# A helical minibinder on a PemK/MazF family toxin

The starting design is an 80-residue minibinder that lays two helices against its target, a type II toxin-antitoxin system PemK/MazF family toxin from Lactobacillaceae.

Target sequence: MAKKLYWAYVSFVDQPGGKERPVLYVREDQDSYFVYRLTTKFANKSPQIQKNYFEIIDWQAAGLPQKSCIDRGRINKLPRATTKLRHIGELTTHDIKRLAAFKS

Starting design: NKLTKKELLEKMEKLYVKSDDQEDELEEYYERYKAAEGTGDAERARREYKRAMRKFDRFMKGFKREMDEYRRAYEELRRQ

The predicted pose of the binder on its target:
């Protein structure tokens, strides 16, 4: 059940590099964390991209510093060996139920 | 001076939004560099993108340090 939010380093998709950003923890295996990245830049995206963005309603209660969306369009694989997860908080039950019903 | 819980949250908010702004700026330089490949502007666009990358890396080092400080200070106050 995906509900825990962390700060983590996430590589950019289309270019070299990356940055530390909030993520939704999904699962892990021996070598990797699997997460969805969060973003504050929803409005500037094409409708095709926006359809994958899940708006977090109770972002303050979840511990986020700003209104944020979860990018459900891509799961991010982070190496366990070099990735430090720093706990932010958890999605509310309200948002967990909304997320479970979300089509991406 | 010692910041309140509210002030720490506000600083973390501003810094997080600024990091997204910096990412957008870097992406703009990357797209210009990609568009310039194979043209007479390729070398100039590549130099500009490399400069933007260095600026971004410097910002993110400061970002990590500052965000860690604010978060640590916030957690200390929350515990009280």
């Amino acid at each position: 059940m995906a509900k825990k939010l962390y700060w983590a380093y996430v590589s950019f998709v289309d270019q070299p590099g990356g940055k530390e950003r909030p993520v939704l923890y999904v699962r892990e295996d021996q070598d990797s964390y699997f997460v969805y990245r969060l973003t504050t830049k929803f409005a500037n995206k094409s409708p095709q991209i926006q359809k994958n963005y899940f708006e977090i309603i109770d972002w303050q209660a979840a511990g986020l510093p700003q209104k944020s969306c979860i990018d459900r369009g891509r799961i991010n694989k982070l190496p366990r060996a070099t990735t430090k997860l720093r706990h932010i908080g958890e999605l509310t039950t309200h948002d967990i139920k909304r997320l479970a019903a979300f089509k991406s | 001076n010692k910041l309140t819980k509210k002030e720490l949250l506000e600083k973390m908010e501003k810094l997080y939004v600024k990091s997204d702004d910096q990412e957008d700026e870097l992406e703009e330089y990357y797209e210009r560099y990609k568009a310039a490949e194979g043209t007479g502007d390729a070398e100039r666009a590549r130099r500009e993108y490399k400069r933007a990358m260095r600026k971004f890396d410097r910002f993110m080092k400061g970002f990590k340090r500052e965000m860690d400080e604010y978060r640590r200070a916030y957690e200390e106050l929350r515990r009280q």

On binder helix 1, Y16 rests among target W7, P22, T40, P65 and Q66, while the acidic D20, D21 and E23 face a basic patch formed by target K19, R21 and K41. Helix 2 sets F56 and M60 against target K19, and F63 and M67 against target W7. All structures and binding changes here are computed rather than measured. Each candidate is made from the best design so far and compared with it.

## The basic patch and its neighboring loop

The first candidate carries D20Y, which is predicted to be harmful for binding. Binder D20 forms a salt bridge with target K19, hydrogen-bonds to target T40 and lies against target K41. Tyrosine replaces that compact, charged group with a large neutral ring, and the variant cannot be placed reliably on the target. D20 stays.

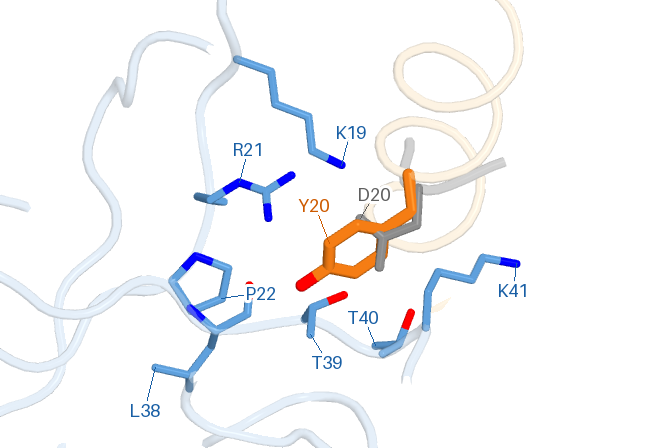
D20Y is laid onto the earlier design's pose, with the old side chain in gray, the new one in orange and target residues, including K19, T40 and K41, in blue. Throughout, dashed lines are the polar contacts of just the one model drawn; the discussion ignores those that don't recur across predictions.

On helix 2, the Y49H substitution does not appreciably alter the binder's predicted affinity. Tyrosine hydrogen-bonds to target Q15, and histidine does too, while binder L26 comes into contact with the same glutamine. Either polar ring seems able to serve this loop, and Y49 is retained.

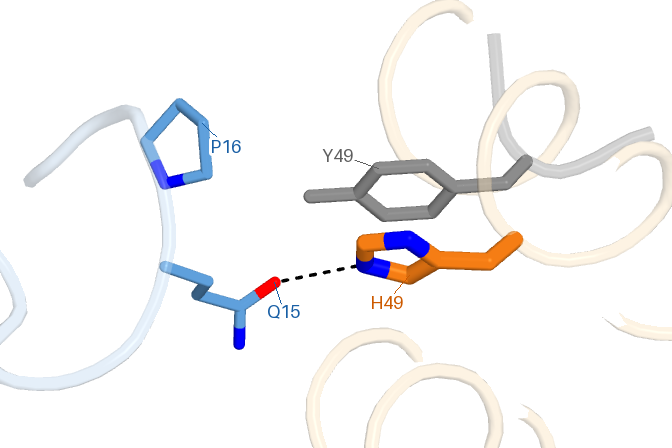
Y49H is shown beside target Q15 and P16.

After E23L, modelled binding moves downward. Binder E23 lies against target F12 and K19 and forms salt bridges with target K19 and R21. Leucine offers hydrocarbon for packing but cannot pair with either charge, which may be why no dependable bound arrangement emerges. The design keeps E23.

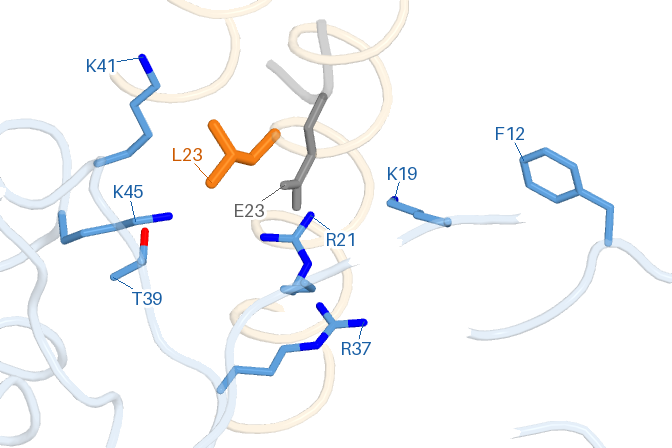
E23L is shown with target residues including F12, K19, R21 and R37.

The D20L candidate's affinity is estimated to be lower than that of the best design so far. Leucine branches much as aspartate does, but can supply neither the salt bridge to target K19 nor the hydrogen bond to target T40. Its placement is uncertain, and the result suggests that shape alone is insufficient here.

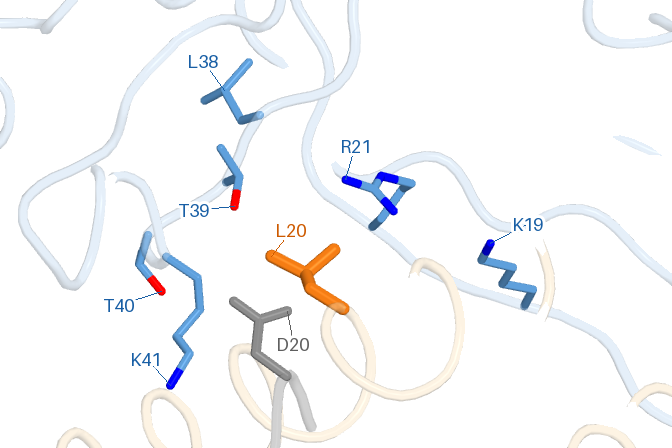
D20L is shown near target K19, R21, T40 and K41.

For binding to the target, S19A is predicted to be inconsequential. Binder S19 hydrogen-bonds to target K19 through both backbone and side chain, whereas alanine only grazes that lysine. The serine's bonds apparently add little, perhaps because binder D20 and E23 already engage the same residue. S19 remains.

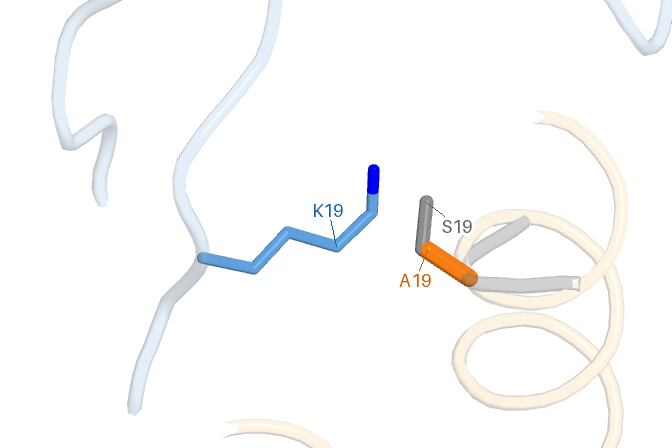
S19A is shown next to target K19.

The D20W substitution decreases the binder's computed affinity. The aspartate's polar links to target K19 and T40 give way to a bulky, uncharged indole, and the prediction settles on no clear pose. Extra surface does not appear to compensate for the carboxylate.

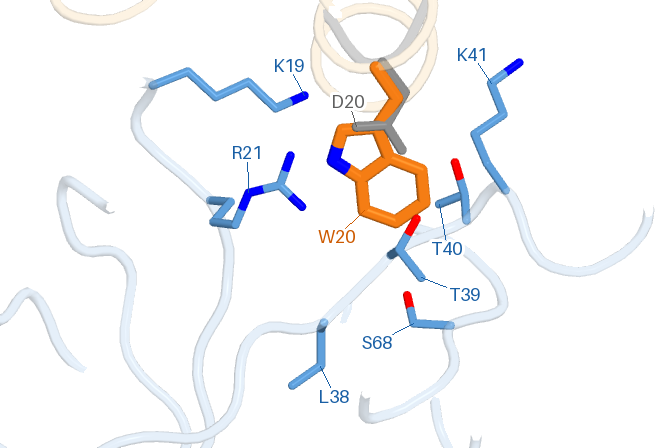
D20W is laid onto the earlier design's pose near target K19, T40, K41 and S68.

With F56Y, modelled binding falls relative to the best design so far. Binder F56 sits against target F12 and K19, while the tyrosine variant has no trustworthy placement. The only addition is a hydroxyl, so a plausible reading is that the ring's tip lacks room or a partner for a polar group. F56 is kept.

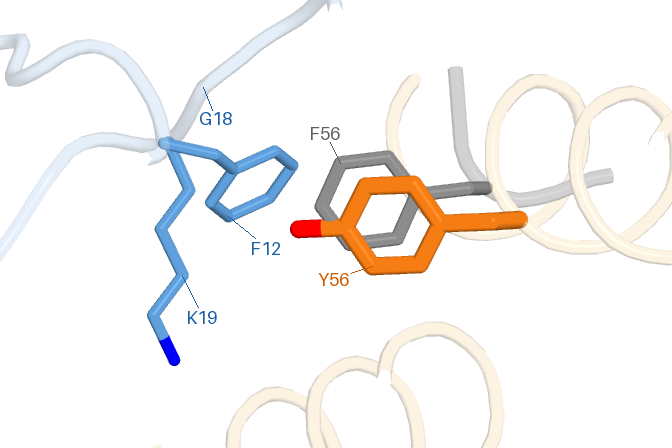
F56Y is shown with target F12, G18 and K19.

The D20H candidate's estimated affinity is below that of the best design so far. Histidine can form hydrogen bonds, but it is larger than aspartate and brings no negative charge to target K19. Its contacts cannot be assigned with confidence, though polarity alone seems a poor substitute for the acid.

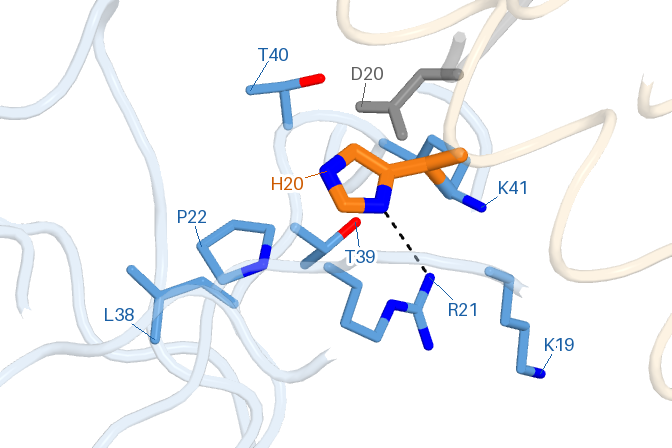
D20H is shown among target K19, R21, T40 and K41.

D20K is predicted to harm binding. It puts a positive charge where aspartate pairs with target K19 and touches target K41, so repulsion is likely, and again no reliable pose results. Aromatic, aliphatic, polar and basic replacements all fare worse at this position, which points to their shared loss of the small carboxylate. The starting design remains the best so far.

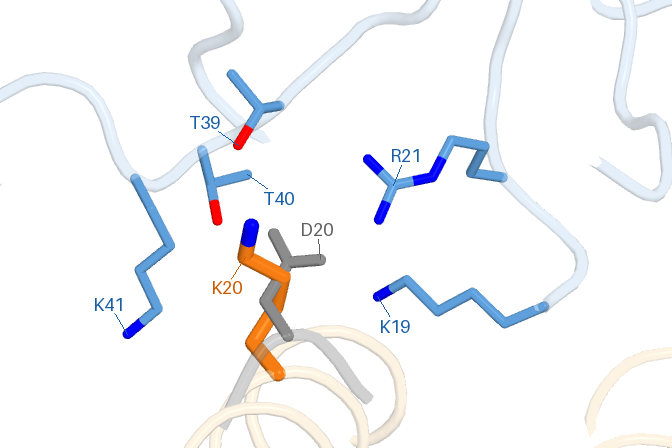
D20K is laid onto the earlier design's pose beside target K19, R21, T40 and K41.

## The surface around target W7, Y9 and P22

The next candidate combines L9M and Y16W, which together greatly increase predicted affinity. Binder L9 has no steady contact with the target, whereas M9 reaches target G63 and P65. W16 keeps the tyrosine's contacts with target W7, P22, T40, P65 and Q66 and extends to target L38, T39, L64 and S68. Elsewhere, binder L26 meets target Q15 and binder R71 meets target W7.

The larger indole plausibly fills the space between the target's strands and loops more completely, while the flexible methionine covers its edge. Their separate contributions cannot be read from a joint change. Both are carried forward.

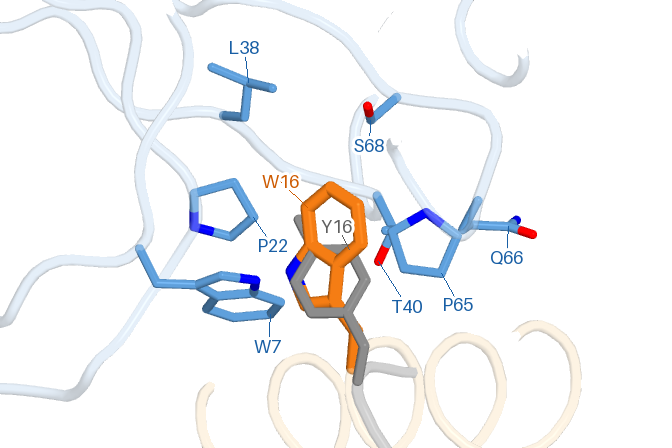
Y16W is shown among target W7, P22, L38, T40, P65, Q66 and S68.

After W16K, modelled binding moves sharply downward. Tryptophan spreads a broad, flat face across the site around target W7, P22 and P65, but the lysine variant finds no convincing position. A slender chain probably cannot replace that packing, and burying its charge would be costly. W16 stays.

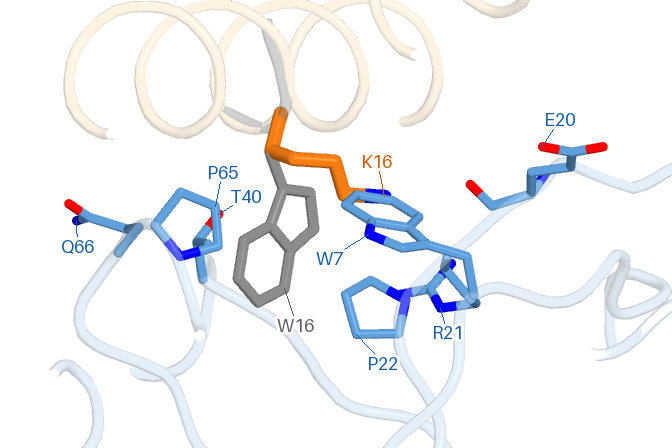
W16K is laid onto the earlier design's pose near target W7, P22, T40 and P65.

The M60Y candidate's affinity is estimated to be much higher than that of the best design so far. Binder M60 touches only target K19. Tyrosine preserves that contact, reaches target Y9 and hydrogen-bonds to the backbone of target E20. Binder V17 and S19 also gain packing against target T40 and K19 respectively, while binder Y30 loses touch with target P16.

Tyrosine probably suits this spot because its ring can lie along the lysine while its hydroxyl finds a partner in the strand. Compare F56Y: the value of a tyrosine depends on its surroundings. M60Y is carried forward.

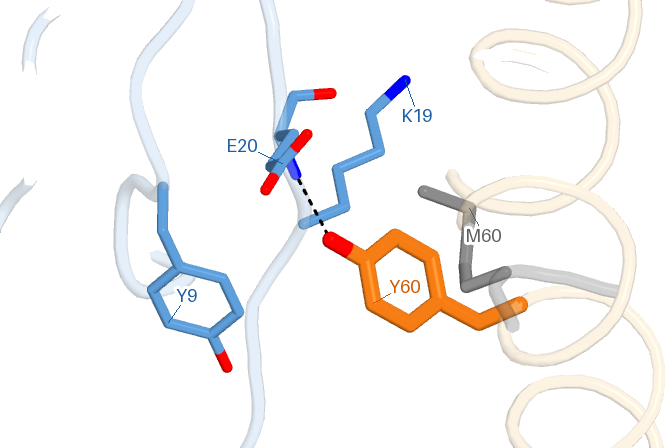
M60Y is shown with target Y9, K19 and E20.

Together, W16Y and F56W are predicted to be very harmful for binding. Y16 touches target W7, R21, P22 and T40 and hydrogen-bonds to the backbone of target L38, but lacks the tryptophan's reach to the loop bearing target P65 and Q66. W56 contacts target F12 and K19, just as phenylalanine does. Binder V17 loses its packing against target T40, as do binder S19 and E23 against target K19.

Reduced coverage at position 16 would fit the earlier results, but the larger ring at 56 may also disturb its neighbors. Neither substitution is kept.

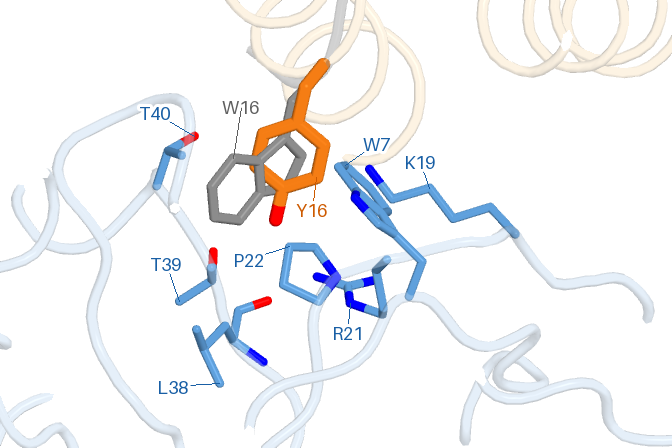
W16Y is shown among target residues including W7, R21, P22, L38 and T40.

## The margins of the interface

The paired substitutions S19D and R71L greatly decrease computed affinity. D19 exchanges the serine's hydrogen bonds to target K19 for a salt bridge. L71 still touches target W7 but gives up the arginine's salt bridge to target E20, along with its proximity to the like-charged target R86. Binder M9 and Y60 gain packing on target L64 and E20 respectively, and binder D24 pairs with target K41. Meanwhile, binder E13 separates from target P65, and binder W16 from target L38 and T39.

Looser seating of W16 may outweigh the new interactions, although neither substitution can be singled out as the cause. The pair is set aside.

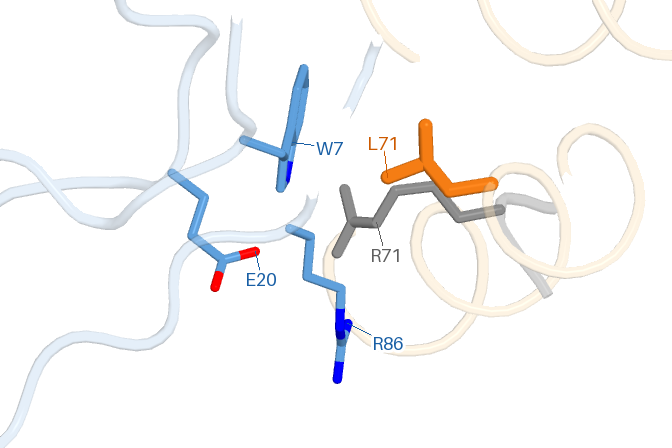
R71L is shown with target W7, E20 and R86.

After E13G, modelled binding moves upward. Binder E13 rests against target P65 and Q66, which glycine scarcely reaches. Binder R71 gains packing against target R86, and binder Y60 loses its contact with target Y9. These contacts do not readily explain the gain; one possibility is that removing the side chain eases the fit against the loop. E13G is carried forward.

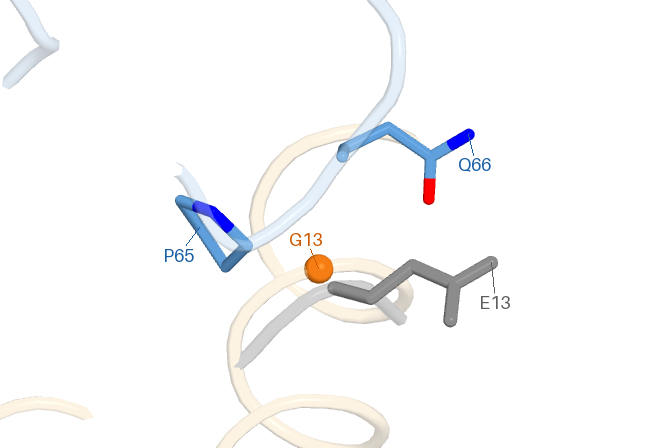
E13G is shown beside target P65 and Q66.

The R71S candidate's affinity is estimated to be close to that of the best design so far. Arginine lies against target W7 and R86 and pairs with target E20, but also brings its positive charge near that of target R86. Serine simply hydrogen-bonds to target R86. Lost attraction and relieved repulsion may roughly cancel, and R71 is retained.

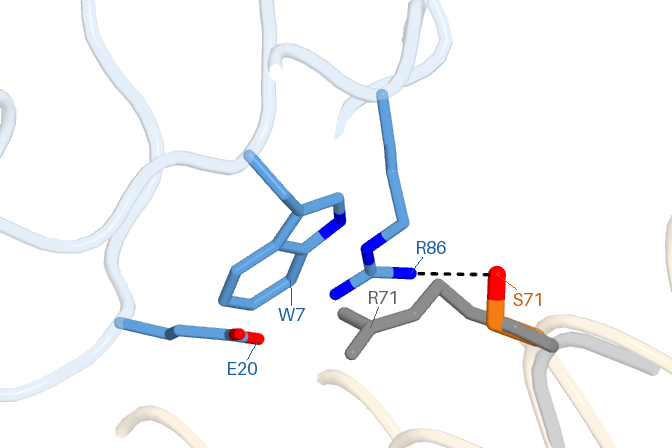
R71S is shown near target W7, E20 and R86.

F63N is predicted to be of little consequence for binding. In the best design so far, binder F63 only brushes target W7 and E20. Asparagine makes no lasting contact, and binder K64 is no longer close to the like-charged target R86. The ring apparently contributes little to this interface, and the design stays as it is.

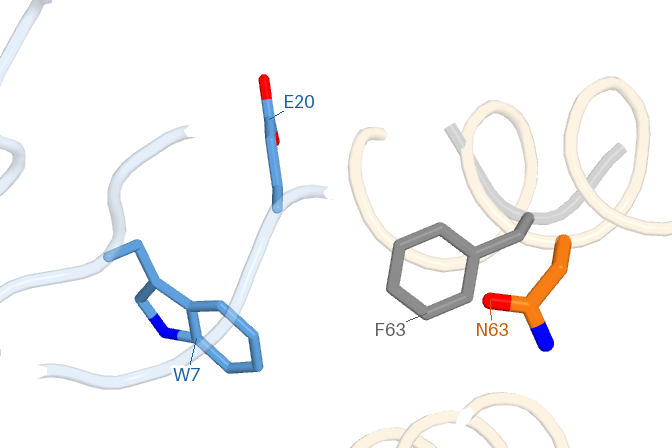
F63N is shown with target W7 and E20.

## The interface as a whole

The best design overall carries L9M, E13G, Y16W and M60Y. Its interface is modelled with confidence, and it is predicted to bind far better than the starting design.

Final design: NKLTKKELMEKMGKLWVKSDDQEDELEEYYERYKAAEGTGDAERARREYKRAMRKFDRFYKGFKREMDEYRRAYEELRRQ

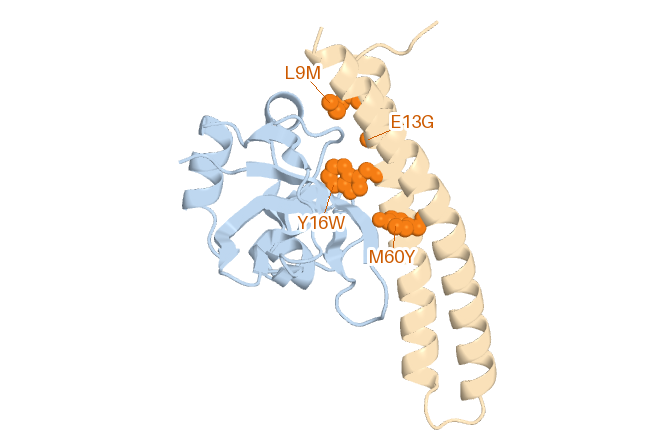
The whole final complex is shown with the target in pale blue, the binder in pale orange and the side chains that differ from the start as orange spheres.

The predictions favor a binder that meets the target's basic patch with acids. Binder D20 pairs with target K19 and R21 and hydrogen-bonds to target T40, while binder E23 pairs with target K19, R21 and R37. Around these they favor particular aromatics: tryptophan at 16 to span the site between target W7, P22 and P65, phenylalanine at 56 against target F12 and K19, and tyrosine at 60 to reach the backbone of target E20. Glycine is preferred to glutamate at 13, and methionine at 9 is supported only in company with W16.

Binder positions 19, 49, 63 and 71 each tolerate the single substitution tried there. The predictions argue against removing the acid at 20 or 23, placing lysine at 16 or adding a hydroxyl at 56, and against the combinations of W16Y with F56W and of S19D with R71L.